Side-chain replacements in an antibody Fv against a KTSC domain protein

The target was a KTSC domain-containing protein from Chlamydiales bacterium 38-26, with this sequence: MENRKSITCGIGFADSEALSFKSDKDTVTVYLQAWNGVILKIEFIDYLCFFNLNTQYISDLCENSTGDLLQKVLDRHYQEIPFDHGYKLYQFIDISDDPVTEIVCKNLLITDVKDYP

The starting antibody Fv was: VH: EVQLVESGGGLVKPGGSLRLSCAASGFTISDKSMSWVRQTPEKRLEWVATIYGPKGFTYFPDSVQGRFTISRDNAKNSLYLQMNSLRAEDTAVYYCAREIVSLTEPKFLSWGQGTTVTVSS VL: DIVMTQTPLSLSVTPGQPASISCKSSQSLVDYQGRNYLNWYLQKPGQSPQLLIYLNTNRASGVPDRFSGSGSGTDFTLKISRVEAEDVGVYYCLQTMEPPHTFGGGTKVEIK

Modelled complex:
Amino acid sequence: MENRKSITCGIGFADSEALSFKSDKDTVTVYLQAWNGVILKIEFIDYLCFFNLNTQYISDLCENSTGDLLQKVLDRHYQEIPFDHGYKLYQFIDISDDPVTEIVCKNLLITDVKDYP
Amino acid sequence: EVQLVESGGGLVKPGGSLRLSCAASGFTISDKSMSWVRQTPEKRLEWVATIYGPKGFTYFPDSVQGRFTISRDNAKNSLYLQMNSLRAEDTAVYYCAREIVSLTEPKFLSWGQGTTVTVSS
Amino acid sequence: DIVMTQTPLSLSVTPGQPASISCKSSQSLVDYQGRNYLNWYLQKPGQSPQLLIYLNTNRASGVPDRFSGSGSGTDFTLKISRVEAEDVGVYYCLQTMEPPHTFGGGTKVEIK
């Protein structure tokens, strides 16, 4: 639980509003409106797991290299887990400091968009 | 052609008030993030205030929080800085700037020529 | 607040020679994806500041390729490969990683 690290970018996640959580077979896409009005597009490509409580307000986005959910997902994905598999647990955190959306994925991409689609 | 023209600077006593104006042309200010940046006599640059996007959130550093307000008049295509409780350390050239608030291209894109504020007894 | 420290305070450069300006931040300016939230500005005599470089390495429109930015995290460098007379002025770095956005103290570049 204490291996959780905040994802840093040029705009903080505190006081963000989740606009949507979208997924297809290959990608989870999250749109957040940041405190300053910028719309952030956060993409998780080739994800293994997407758990979502559909929470409106987000205080942080974190990565975790350990955890029960991550281990469970890796055990289902691999017969023998590679030492350098590269998967992490990404967690959207609510105001109560609880993970409310979780994605198992190797990386994420954060960009901004002019308009919310 | 994009232009930003500041006005309203002058000499004011400590504790006084002053309102700076910035007239914009060549673009519409109403949906843009706009900033004030000041340059002290020692040539230091200091960010002073921003009004963000069409929703108009405002943000100030601690040094001016509670004393300065930022606003815009979309009909006049103008940005304003209301400065109250002025102090000697507020003496500076005040620039109006268009701020691009972005993850991928954050910058102060366009700057005006500046207006001088002097706070002196 | 993130403190930005520029060195040197001034430079005298022979025309056609390189120049190098350092900017150090009190906190990391690199994000998870490797973006460095550092800009460089030039203020020519009698003018307002103008953007040279954003995100450490991207030249603004119209900026000559003799200007380049390098470094990462907390240590950044602006290089001018061949200084010209039009390059005189005060150079400022700016961090945009977190508010309040803060500038370096400036580096004055002069021609010998």

Residues are numbered sequentially along each chain, not by an antibody scheme. All structures and binding effects here were computed, and none were measured.

The site took in target loop residues Ile7 to Gly12, Trp35, Asn36 and Leu108, along with strand residues Gln33, Ala34, Gly37, Val38, Leu40 and Leu109 to Asp112. In the starting model, heavy-chain CDR-H2 lay against target Trp35, CDR-H3 reached between the Cys9 loop and the Ile110 strand, and light-chain CDR-L1 ran alongside both. Each mutant was made from, and compared with, the best design so far, called the baseline.

Light-chain Arg35 to Tyr, in CDR-L1, was predicted to diminish binding sharply. The arginine had donated a hydrogen bond to the backbone of target Ile110, and the mutant could not be placed reliably on the target. A rigid ring may have fitted poorly where a long, flexible side chain had been. Arg35 stayed.

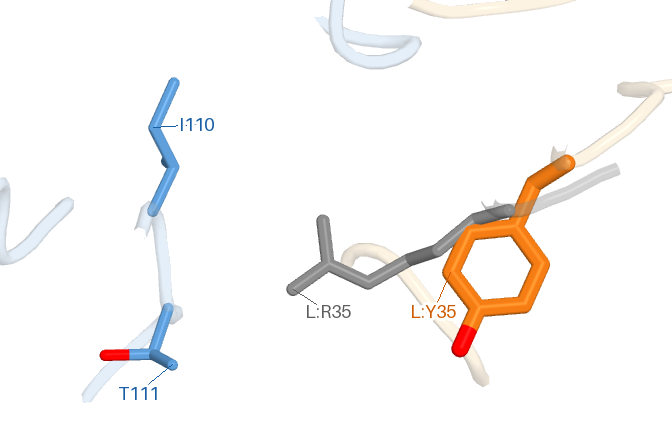
Light-chain Arg35 to Tyr near target Ile110 and Thr111, with the old side chain in gray, the new one in orange and target residues in blue. Each close-up shows one of several predicted models, with close polar atoms joined by dashes; a bond that most other predictions lack is treated as absent in the text.

Heavy-chain Thr104 to Val, in CDR-H3, gave weaker predicted binding. The threonine had been hydrogen-bonded to target Asp112. Valine has nearly the same shape but a methyl in place of the hydroxyl, leaving it nothing to offer a carboxylate. That was a plausible cause, although the mutant's position on the target was too uncertain to confirm it. The threonine was kept.

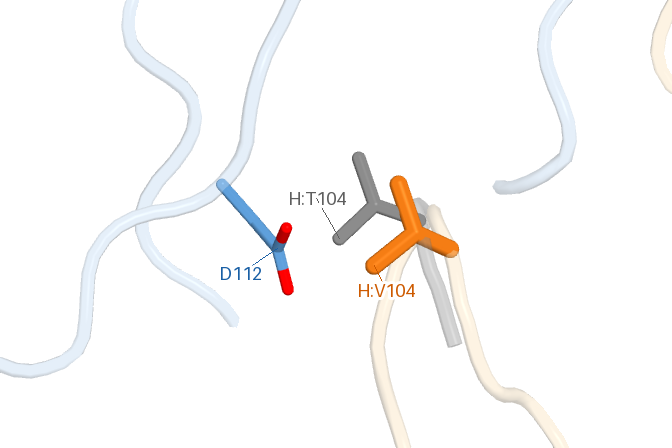
Heavy-chain Thr104 to Val beside target Asp112.

With heavy-chain Pro54 to Asp, in CDR-H2, predicted binding was stronger. Neither residue made steady contact with the target, but nearby heavy-chain Phe57 now rested against target Gln33, Asn36 and Gly37. Hydrogen bonds from heavy-chain Lys55 to target Gln33 and from light-chain Tyr32 to target Glu63 and Tyr90 disappeared. Removing proline's backbone constraint may have let the loop settle its aromatic ring more favorably. This mutant became the baseline.

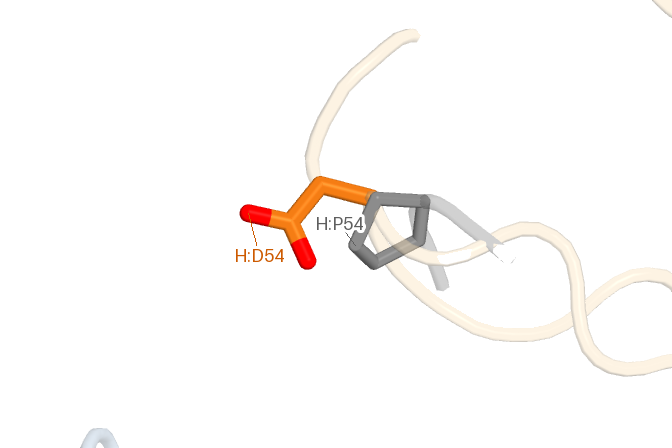
Heavy-chain Pro54 to Asp, with no target residue close enough to be drawn.

Light-chain Tyr32 to Glu, in CDR-L1, made predicted binding much weaker. The tyrosine had lain against target Ile7, Leu108 and Ile110, with a hydrogen bond to the Ile110 backbone and a main-chain pairing with target Thr8. No dependable arrangement emerged for the mutant. Glutamate probably suited this hydrophobic patch badly, since it lacks a broad nonpolar face and its charge is costly to bury. The replacement was dropped.

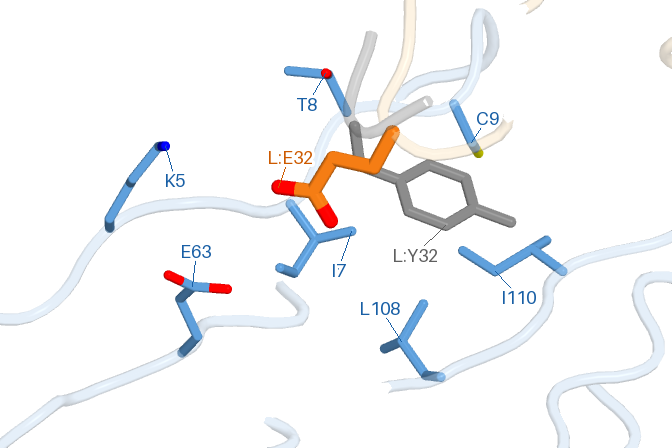
Light-chain Tyr32 to Glu among target residues including Ile7, Thr8, Leu108 and Ile110.

Heavy-chain Gly53 to Asn and light-chain Asp31 to Asn, made together, were predicted to boost binding. In CDR-H2, Asn53 just grazed target Gly37, where the glycine had made no steady contact, and heavy-chain Phe57 added contact with target Trp35. In CDR-L1, Asn31 kept the aspartate's contact with target Cys9 and formed a hydrogen bond to its backbone. An amide can donate to a backbone carbonyl, which a charged carboxylate cannot, but the gain could not be assigned to either replacement alone. Both entered the baseline.

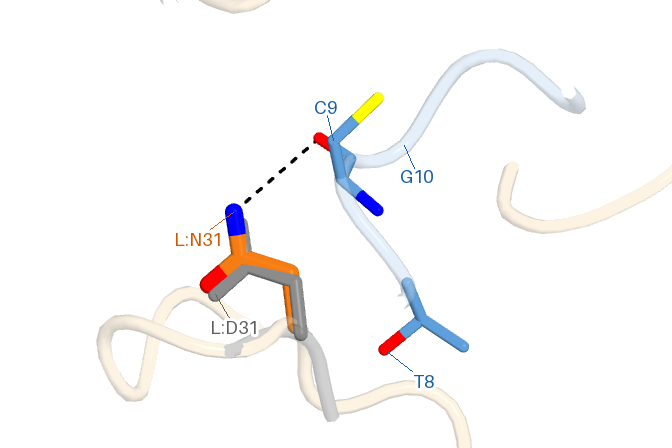
Light-chain Asp31 to Asn beside target Thr8, Cys9 and Gly10.

Light-chain Arg35 to Lys weakened predicted binding. In this baseline the arginine no longer touched the target steadily, and neither did the lysine, yet the hydrogen bond from light-chain Asn31 to the target Cys9 backbone was lost. Since tyrosine had also fared poorly here, arginine may have helped to organize CDR-L1 in a way that positive charge alone could not. It was retained.

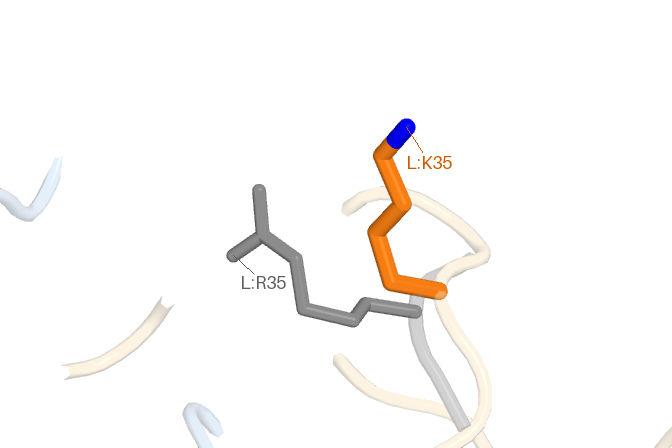
Light-chain Arg35 to Lys, with no target residue within drawing range.

Pairing heavy-chain Phe57 to Trp with light-chain Pro99 to Thr led to far weaker predicted binding. Phe57 in CDR-H2 had covered target Gln33, Trp35, Asn36 and Gly37, while Pro99 in CDR-L3 had also leaned on Trp35. The mutant's binding mode was unresolved. The larger indole might have crowded the site, or losing proline might have loosened CDR-L3, and the pair could not distinguish these possibilities. Neither was carried forward.

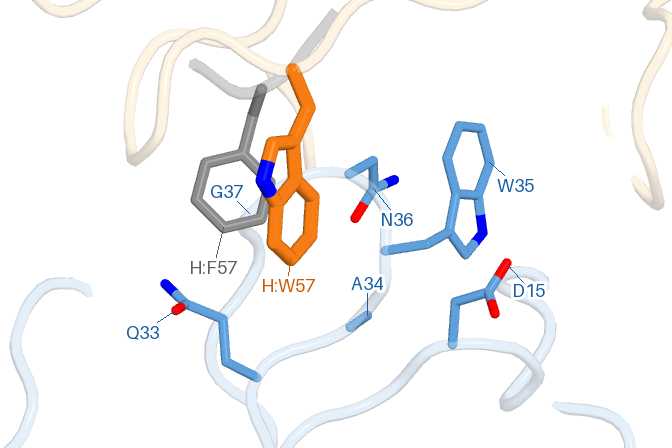
Heavy-chain Phe57 to Trp near target Gln33, Trp35, Asn36 and Gly37.

Predicted binding grew stronger with heavy-chain Leu109 to Glu, in CDR-H3. Neither side chain had lasting contact with the target, and no contacts changed elsewhere, so the interface did not explain the gain. An indirect effect on the loop was possible. Glu109 joined the baseline.

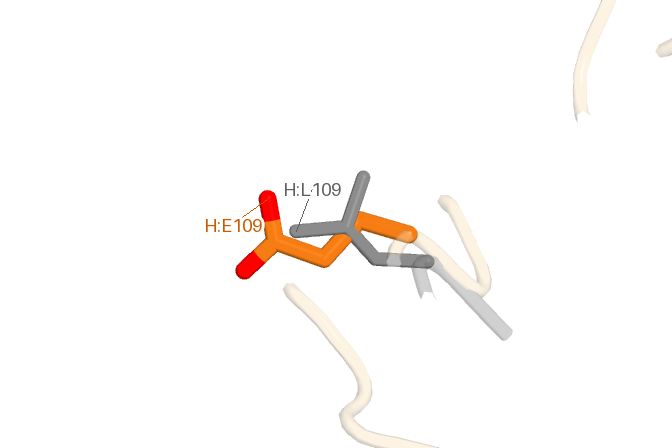
Heavy-chain Leu109 to Glu, with no target residue near enough to appear.

Heavy-chain Phe57 to Ser was predicted to diminish binding greatly. Where the ring had spanned target Gln33, Trp35, Asn36 and Gly37, serine only brushed Trp35. Heavy-chain Asp54 came into contact with target Gly37, but evidently did not compensate. This single replacement suggested that the patch needed a broad side chain to cover it, and Phe57 remained.

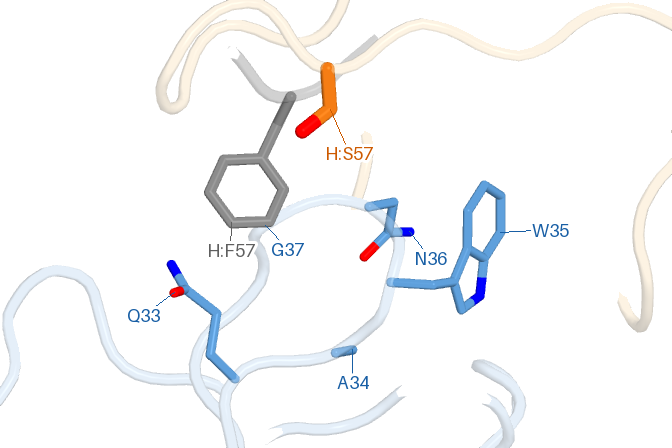
Heavy-chain Phe57 to Ser facing target Gln33 to Gly37.

Heavy-chain Phe57 to Tyr, combined with light-chain Asn31 to Asp, left predicted binding about the same. Tyrosine preserved the phenylalanine's contacts and added a hydrogen bond to target Gln33. The restored aspartate still touched target Cys9 but lost the bond to its backbone. Light-chain Tyr32 and Tyr37 also lost contact with Cys9, including Tyr37's hydrogen bond, while light-chain Met97 moved against Cys9 and the Tyr32 backbone gained a bond to target Thr8. A gain on one chain may have offset a loss on the other, or both replacements may have been nearly neutral. The baseline was unchanged.

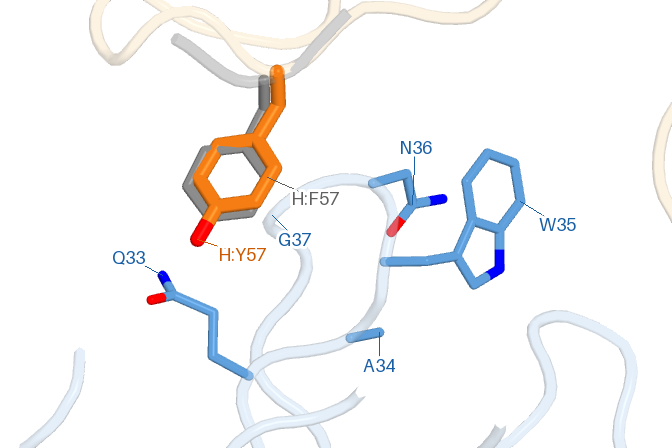
Heavy-chain Phe57 to Tyr beside target Gln33, Trp35, Asn36 and Gly37.

For heavy-chain Leu103 to Phe, in CDR-H3, predicted binding was much weaker. Leucine had nestled among target Cys9, Gly10, Ile11, Leu40, Ile110, Thr111 and Asp112. Phenylalanine reached only Cys9, Ile110 and Asp112, though its backbone formed a hydrogen bond to Asp112. Light-chain Asn31 and Tyr37 lost their bonds to the target Cys9 backbone, and light-chain Tyr32 lost contact with that residue. The flat, larger ring apparently could not seat as deeply as branched leucine and disturbed the neighboring light chain. Leucine was kept.

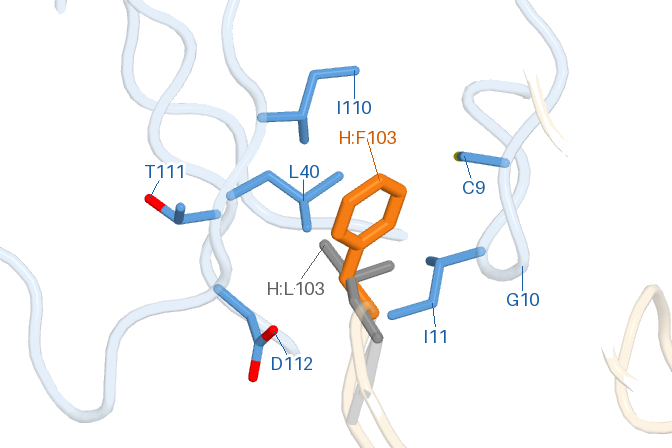
Heavy-chain Leu103 to Phe among target Cys9, Gly10, Ile11, Leu40 and Ile110 to Asp112.

Heavy-chain Val101 to Asn, also in CDR-H3, was predicted to diminish binding. Valine had made only glancing contact with target Asn36, Val38 and Asp112. Asparagine sat against Val38 and hydrogen-bonded to Asn36, including its backbone, so the contacts alone did not account for the decline. The new bonds may not have repaid the cost of stripping water from the amide, or valine may have supported the loop's shape better. Val101 stayed.

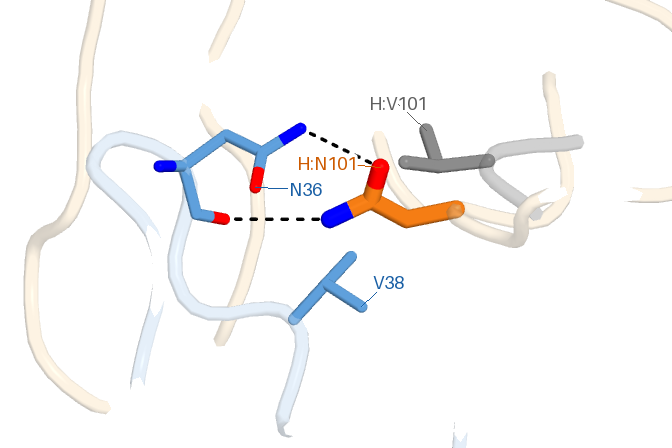
Heavy-chain Val101 to Asn near target Asn36 and Val38.

Light-chain Asn31 to Tyr together with light-chain Tyr32 to Arg produced a steep fall in predicted binding. Asn31 had bonded to the target Cys9 backbone, and Tyr32 had contacted target Ile7, Cys9, Leu108 and Ile110. The mutant found no convincing position on the target. It had exchanged a compact amide for a bulky ring and brought a charge to the hydrophobic patch, and either could have been responsible. Both replacements were discarded.

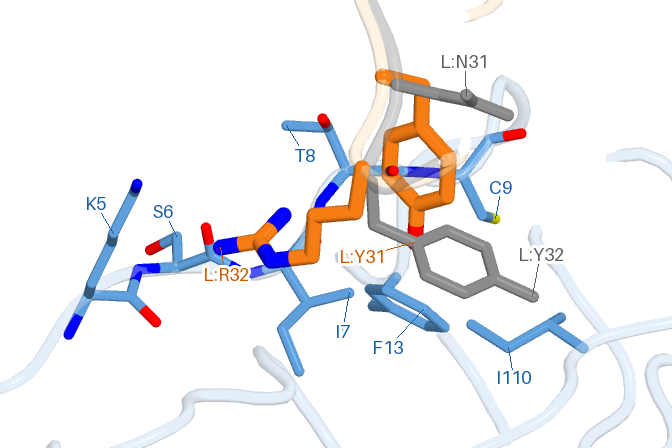
Light-chain Asn31 to Tyr and Tyr32 to Arg, laid onto the earlier design's pose near target Ile7, Thr8, Cys9 and Ile110.

Light-chain Tyr32 to Ser also made predicted binding far weaker. Serine kept the main-chain pairing with target Thr8 and formed further hydrogen bonds to it. However, the ring's contacts with target Ile7, Cys9, Leu108 and Ile110 were gone, as was the bond to the Ile110 backbone, and heavy-chain Leu103 slipped away from target Gly10. Taken with the glutamate mutant, this suggested that polar groups could not stand in for tyrosine's ring and reach. Tyr32 was retained.

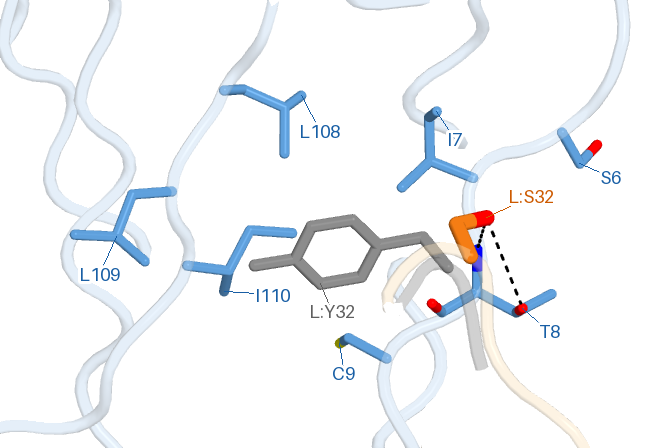
Light-chain Tyr32 to Ser near target Ile7, Thr8, Cys9, Leu108 and Ile110.

The best design overall carried heavy-chain Gly53 to Asn, Pro54 to Asp and Leu109 to Glu, plus light-chain Asp31 to Asn. Its predicted binding was far stronger than at the start, and its interface was modelled with confidence. Its sequence was: VH: EVQLVESGGGLVKPGGSLRLSCAASGFTISDKSMSWVRQTPEKRLEWVATIYNDKGFTYFPDSVQGRFTISRDNAKNSLYLQMNSLRAEDTAVYYCAREIVSLTEPKFESWGQGTTVTVSS VL: DIVMTQTPLSLSVTPGQPASISCKSSQSLVNYQGRNYLNWYLQKPGQSPQLLIYLNTNRASGVPDRFSGSGSGTDFTLKISRVEAEDVGVYYCLQTMEPPHTFGGGTKVEIK

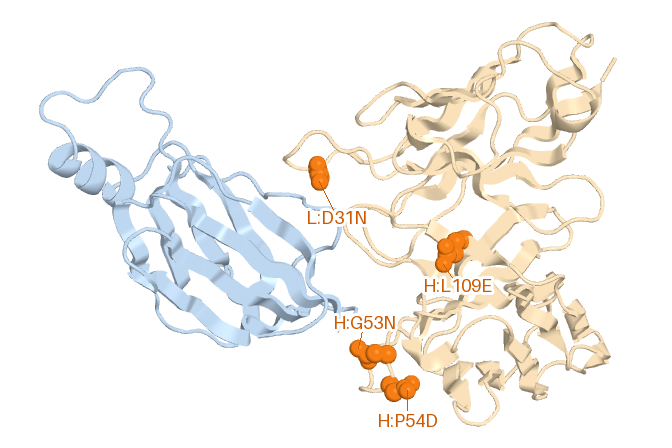
The whole final complex, with the target in pale blue, the binder in pale orange and side chains that differ from the start as orange spheres.

Against this target, the predictions favored a binder anchored by well-fitted nonpolar side chains. Heavy-chain position 103 called for branched leucine between the target's Cys9 loop and Ile110 strand. Light-chain position 32 called for tyrosine across target Ile7, Leu108 and Ile110. Heavy-chain position 57 called for phenylalanine, or possibly tyrosine, over target Gln33 to Gly37, with heavy-chain Tyr52 and Tyr59 and light-chain Pro99 also surrounding target Trp35.

Around these anchors, the favored design bonded to the target Cys9 backbone through light-chain Asn31 and Tyr37, and kept light-chain Arg35 and heavy-chain Val101 and Thr104. Heavy-chain Asp54 and Glu109 showed that predicted gains could come from positions without direct contact. The predictions argued against shrinking the aromatic anchors, putting charge at light-chain 32, enlarging heavy-chain 103 to a ring, or trading nonpolar contact for extra hydrogen bonds.